Scientist: Which surface of the target does this nanobody cover?

Colleague: It covers a patch of strands, loops and helix, with aromatic and charged side chains, on the transcription termination/antitermination protein NusG from a Planctomycetota bacterium. All structures and outcomes here come from computation, not experiment.

Scientist: The target sequence is: MPLSWYFLRVQVGREERIRKSLVARVKQSGLDERVAQVIVPTEEVAEVREGKRRIRKRKLYPGYLMMQADLSDEVWFTLRETPGFGDFVGARSAPTPMSDEEVENVLGRMRASKDQPKMSVQFQKGDRVKIKQGPFENMDGVVEEVHPEKGTLEVAVTIFGRSTPVSLGYWEVESI

The starting binder is: EVQLVESGGGLVQAGGSLRLSCVASGIIISLHVMAWYRQPPGNERDWVATIILSFTDYADSVKGRFTVSRDNAKNTLYLQMNSLEPEDTATYYCWDAYNKIWGQGTLVTVSS

Predicted complex (target, then binder):
Amino acid sequence: MPLSWYFLRVQVGREERIRKSLVARVKQSGLDERVAQVIVPTEEVAEVREGKRRIRKRKLYPGYLMMQADLSDEVWFTLRETPGFGDFVGARSAPTPMSDEEVENVLGRMRASKDQPKMSVQFQKGDRVKIKQGPFENMDGVVEEVHPEKGTLEVAVTIFGRSTPVSLGYWEVESI
Amino acid sequence: EVQLVESGGGLVQAGGSLRLSCVASGIIISLHVMAWYRQPPGNERDWVATIILSFTDYADSVKGRFTVSRDNAKNTLYLQMNSLEPEDTATYYCWDAYNKIWGQGTLVTVSS
Repeated sequence: MPLSWYFLRVQVGREERIRKSLVARVKQSGLDERVAQVIVPTEEVAEVREGKRRIRKRKLYPGYLMMQADLSDEVWFTLRETPGFGDFVGARSAPTPMSDEEVENVLGRMRASKDQPKMSVQFQKGDRVKIKQGPFENMDGVVEEVHPEKGTLEVAVTIFGRSTPVSLGYWEVESI
Repeated sequence: EVQLVESGGGLVQAGGSLRLSCVASGIIISLHVMAWYRQPPGNERDWVATIILSFTDYADSVKGRFTVSRDNAKNTLYLQMNSLEPEDTATYYCWDAYNKIWGQGTLVTVSS
């Protein structure tokens, strides 16, 4: 039986909770043969925290899930009852499946990231930040350089009317 | 380094059209959720349009008038704005939801 992949719009920040709820509803309704998978598309990325390189998962499409299914009216009505489900992405009255190329690009990216995690872009030059701790706490600054391998920034802070570079860790600032 | 650079803003008469561009570097825009936002003078940024793969979505206020698209070969996001109204006057920003990065914005002014 040919199954298609669909994008589902869900509440941002609740993707994994909604994924679990959808899977549970599919099982409760006896629709296992029609819905093969519901996933939160993620990739593994590297980041530096307190001087240590760590691997974490990052969502590829915040606010979206992918579902592999034979989408019938019964499946559709069952899923729409799930709290936090927004809608299928596509035409206004009928969901549009993802193309095979789109599916392979997404799934391939997920697989490739496990083999070679890329460094996360956490900040970039020109970002405005607020310093959260240390002698410059609560001061605003502009990112001048980023050192993603170390998880540090050079932030230009105005002190006594002069722009002064300050080296800070990613955990010591927040974007404004 | 990830960078988003908007262009194509300017002054246009009501009823006119503009096409905004957002050239991206350091990312492959076809792999990300990309969006347009706008900030009217003295107001907060409002969502305008989103593109994810081949799918698009629009704020009600721009549906039927605005079209978001991208050219993967040029790594460029577009916003085609037709039937412009003075209420569309704003700074328009490109947004990469994956990296949570804004462009610097391009000003659109619609005169009556």

I number each chain sequentially, without an antibody scheme. What does the binder mutation V33→G in CDR1 do?

Colleague: It is predicted to bind far more tightly. V33 rests against target Y61 and Y64, whereas glycine only grazes target L60 and Y61. However, binder T50 now meets target Y64, and binder D57 hydrogen-bonds to that tyrosine and leans on target R9. Removing bulk probably lets CDR2 settle closer. This becomes the parent sequence, the best so far, on which trials build.

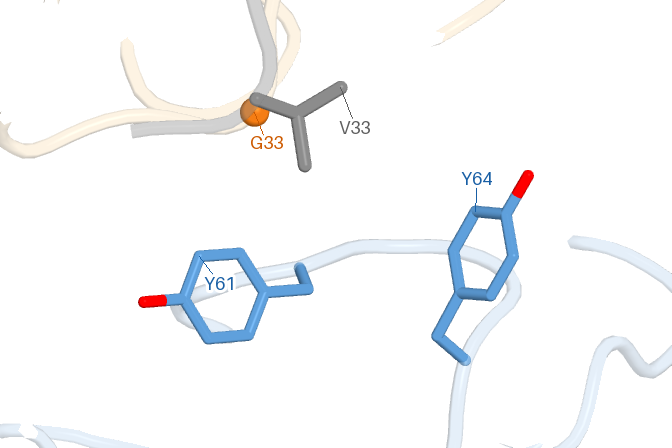
V33→G beside target Y61 and Y64, with the old side chain gray, the new residue orange and target residues blue. Only one of the repeated predictions is pictured each time, with dashes for its possible hydrogen bonds; a bond that most other predictions lack is treated as absent in the text.

Scientist: What about I52→L + S54→T in CDR2 + I101→M in CDR3?

Colleague: That is expected to reduce affinity greatly. Binder L52 keeps the contacts with target F7, Y61 and Y64, and T54 keeps the hydrogen bonds to target E102. But M101 loses target V121 and Q124, and binder D57 stops packing against target R9. No single mutation can be blamed.

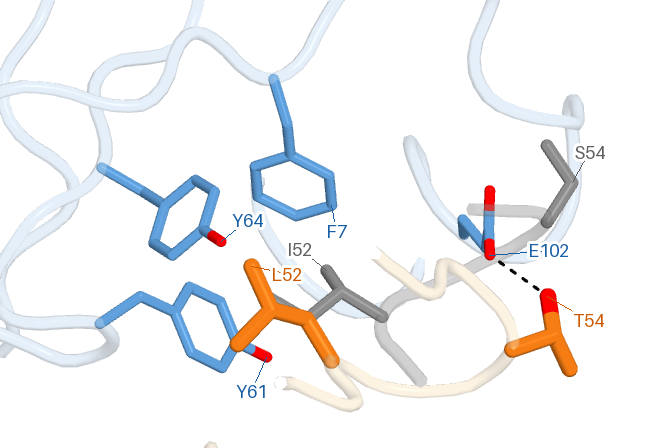
I52→L + S54→T with target F7, Y61, Y64 and E102.

Scientist: And T50→D in CDR2?

Colleague: It is predicted to be damaging. The aspartate trades contact with target Y64 for a salt bridge to target R9, while binder D57 loses its hydrogen bond to the former and its packing against the latter. The neighboring carboxylates may compete.

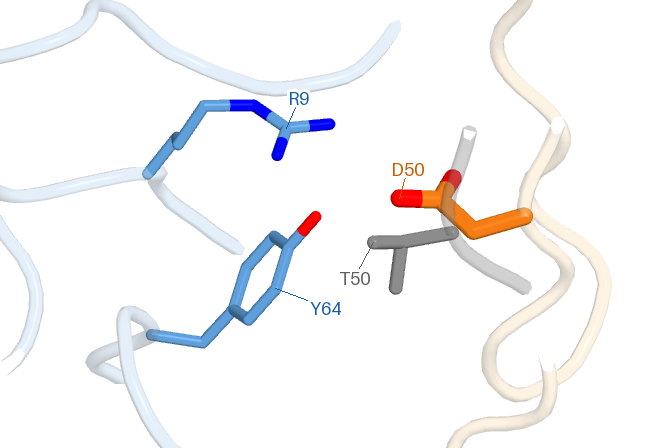
T50→D with target R9 and Y64.

Scientist: How does I52→F + A97→G fare?

Colleague: It is predicted to bind more tightly and becomes the parent sequence. F52 meets the same target aromatics, F7, Y61 and Y64. In CDR3, G97 nearly lets go of target P62, which binder W95 now reaches, and binder L53 gains target Y61 while losing E102. Either mutation could be responsible.

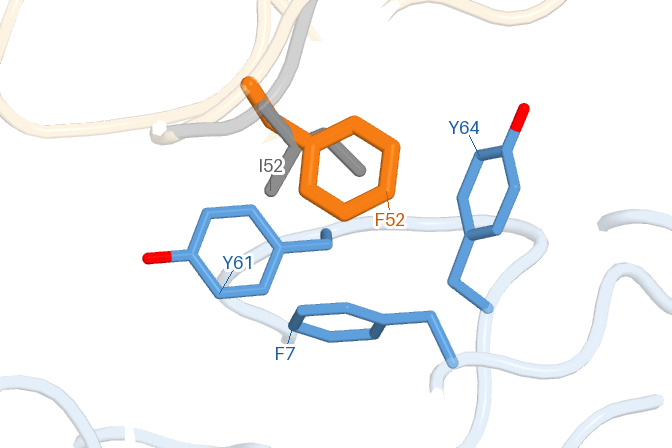
I52→F with target F7, Y61 and Y64.

Scientist: What happens with F55→H in CDR2?

Colleague: Predicted binding is far weaker. The phenylalanine lies against target F7, V89, T96 and M98, and histidine retains only F7. Binder D57 also loses its salt bridge to target R9. In this parent sequence, the smaller, more polar ring seems to fill that largely hydrophobic patch poorly.

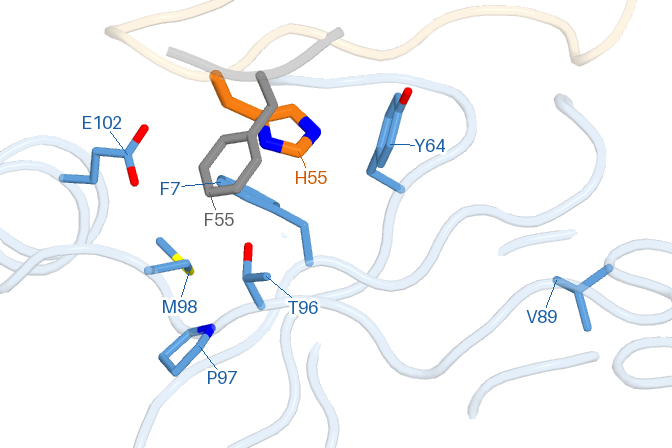
F55→H with target residues including F7, V89, T96 and M98.

Scientist: And L31→E in CDR1 + F55→H?

Colleague: The pair is predicted to be very damaging. In the parent sequence, the L31 backbone hydrogen-bonds to target R109 and F55 covers the hydrophobic patch. The variant has no reliable modelled placement, so its contacts cannot explain the loss.

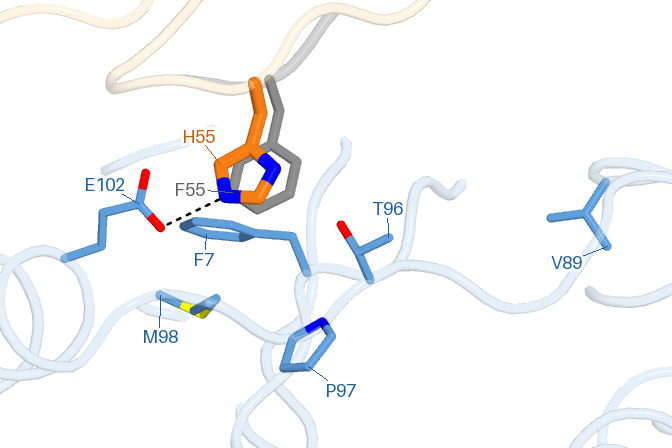
F55→H, from L31→E + F55→H, near target F7, V89 and M98.

Scientist: What about F55→H + N99→Q?

Colleague: This is also expected to reduce affinity sharply. N99 in CDR3 hydrogen-bonds to target R58, and glutamine carries the same amide on a longer arm. The complex is too uncertain to say whether that bond survives.

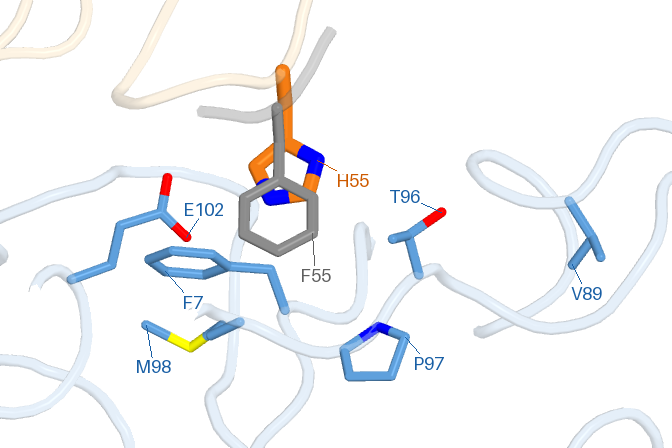
F55→H, from F55→H + N99→Q, near target F7, T96 and M98.

Scientist: How does the trial with L31→F + L53→I turn out?

Colleague: It is predicted to bind much more weakly. F31 keeps the backbone bond to target R109, but binder residue 53 leaves target F7 and Y61 for N105. The binder shifts, its F52 losing target Y64 and its F55 losing target V89 and T96. Isoleucine's branch near the backbone may fit badly, though this trial does not isolate it.

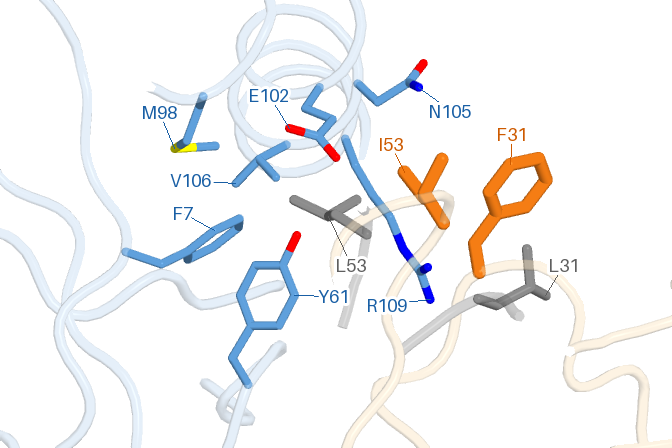
L31→F + L53→I with target residues including F7, Y61, N105 and R109.

Scientist: And F52→V + Y98→G + N99→S?

Colleague: A large loss of affinity is predicted. Y98 in CDR3 hydrogen-bonds to target E43 and lies against E43, R58 and L60. Glycine removes that side chain, while the other mutations shorten those reaching the target's aromatics and R58. Lost contact surface is a plausible cause, but no dependable arrangement emerges.

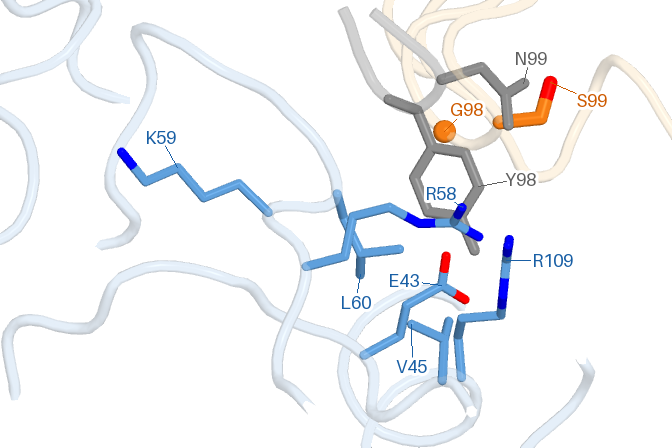
Y98→G + N99→S with target residues including E43, R58 and L60.

Scientist: What does L31→E + F52→I + F55→H do?

Colleague: It is expected to enhance affinity and becomes the parent sequence. E31 keeps the backbone bond to target R109, and I52 keeps the aromatic contacts. H55 lacks phenylalanine's contact with target V89, but touches target F7, T96 and M98 and hydrogen-bonds to E102. Binder D57 takes up target V89, and binder T50 hydrogen-bonds to target Y64. Only F52→I separates this from the L31→E + F55→H trial, so the smaller neighbor may give histidine room to settle.

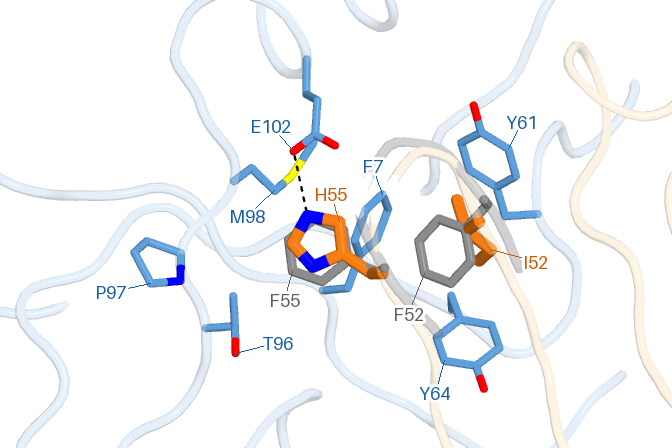
F52→I + F55→H with target residues including F7, Y64, M98 and E102.

Scientist: What about G33→A?

Colleague: Weaker binding is predicted. Alanine makes firmer contact with target Y61, but the binder loses the T50 hydrogen bond to target Y64, the H55 contact with target T96 and the D57 salt bridge to target R9. As with valine, bulk here seems to hold CDR2 away.

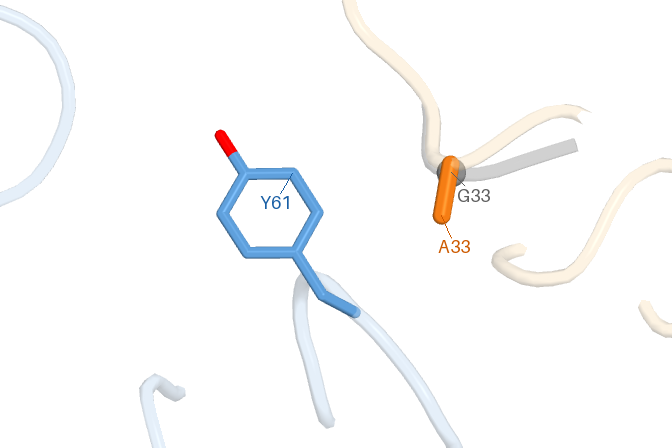
G33→A beside target Y61.

Scientist: And L53→K + H55→Y + W95→L?

Colleague: Together they are predicted to be severely damaging. They put a charge where L53 meets target F7 and E102, enlarge the ring that bonds to E102, and shrink the side chain on target P62. Without a trustworthy placement, the cause stays unresolved.

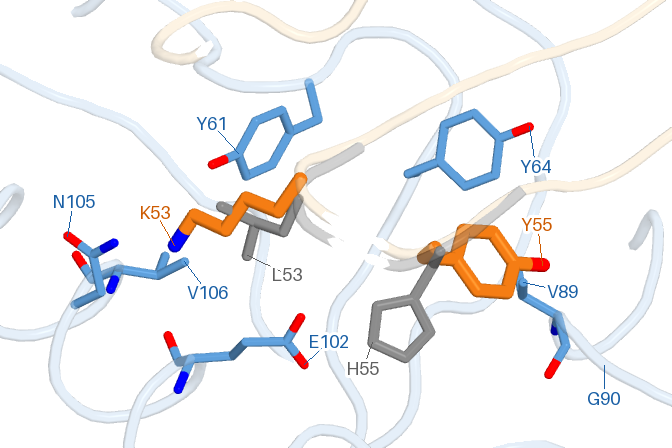
L53→K + H55→Y, laid onto the earlier design's pose, near target Y61, Y64, V89 and E102.

Scientist: How about G26→L + I52→Y + Y98→W?

Colleague: That variant is predicted to bind far more weakly. G26 in CDR1 has no lasting target contact, while I52 sits against the target's aromatics and Y98 bonds to target E43. Larger rings might crowd those sites, and tryptophan lacks tyrosine's hydroxyl, but the new contacts cannot be assigned.

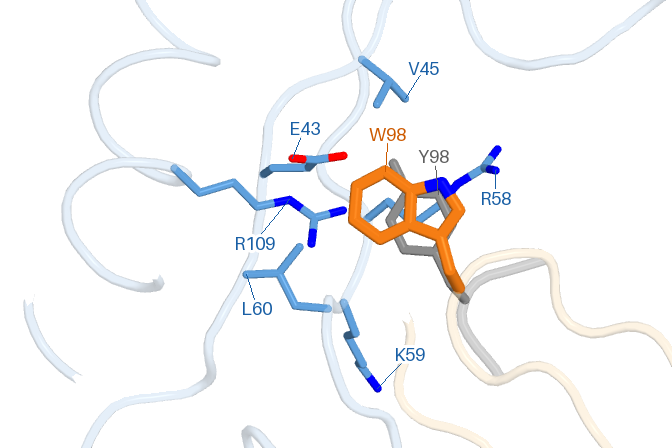
Y98→W, laid onto the earlier design's pose, near target E43, R58 and L60.

Scientist: What comes of I52→T + G97→Q?

Colleague: Affinity is expected to fall steeply. The binder sits differently: T52 abandons the target's aromatics for target Q37, and Q97 touches target A36 and hydrogen-bonds to its backbone, where glycine had brushed target P62. Polarity at 52 or bulk at 97 could disfavor the original fit.

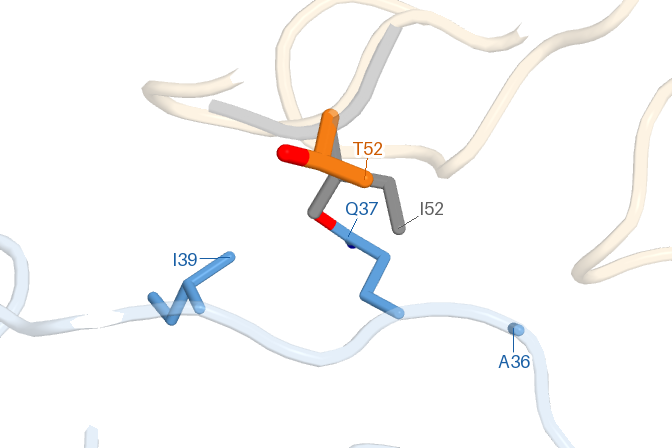
I52→T near target A36, Q37 and I39, with the old binder laid onto the new pose.

Scientist: And G26→Q + E31→D?

Colleague: It is predicted to be tolerated, with essentially no change, so the parent sequence stays. Q26 gains packing and a backbone hydrogen bond with target Q124, and D31 replaces the backbone bond to target R109 with a salt bridge. The contacts do not explain why no gain follows.

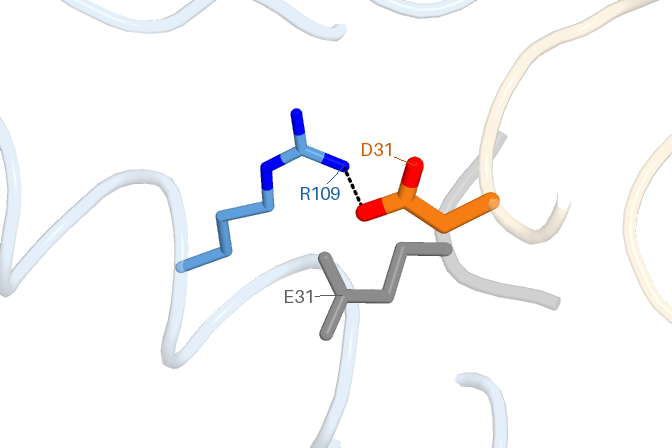
E31→D beside target R109.

Scientist: Which design is best overall?

Colleague: The one carrying L31→E + V33→G + F55→H + A97→G, which is predicted to bind far more tightly than the start: EVQLVESGGGLVQAGGSLRLSCVASGIIISEHGMAWYRQPPGNERDWVATIILSHTDYADSVKGRFTVSRDNAKNTLYLQMNSLEPEDTATYYCWDGYNKIWGQGTLVTVSS

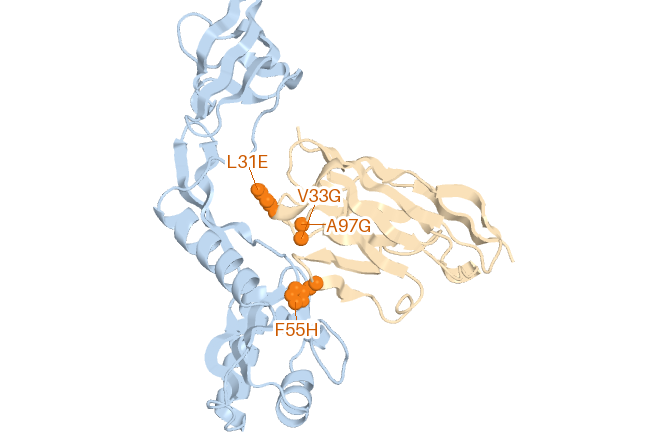
The final complex, with the target pale blue, the binder pale orange and side chains that differ from the start as orange spheres.

Scientist: So what does this target want from a binder?

Colleague: The predictions favor a closely seated CDR2, with hydrophobic I52 and L53 on the target's aromatic patch, S54 bonding to target E102, and T50 and D57 engaging target Y64, with D57 also pairing with target R9. Binder position 55 suits a ring: phenylalanine, or histidine when accompanied by I52 and E31. In CDR3, they favor keeping W95 on target P62, Y98 at target E43 and N99 at target R58, with a small residue at 97. Binder position 33 does best as glycine, while 26 and 31 appear more permissive. They argue against aspartate at 50, against pairing F52 with H55, and against gaining a local contact at the expense of those around target R9 and Y64.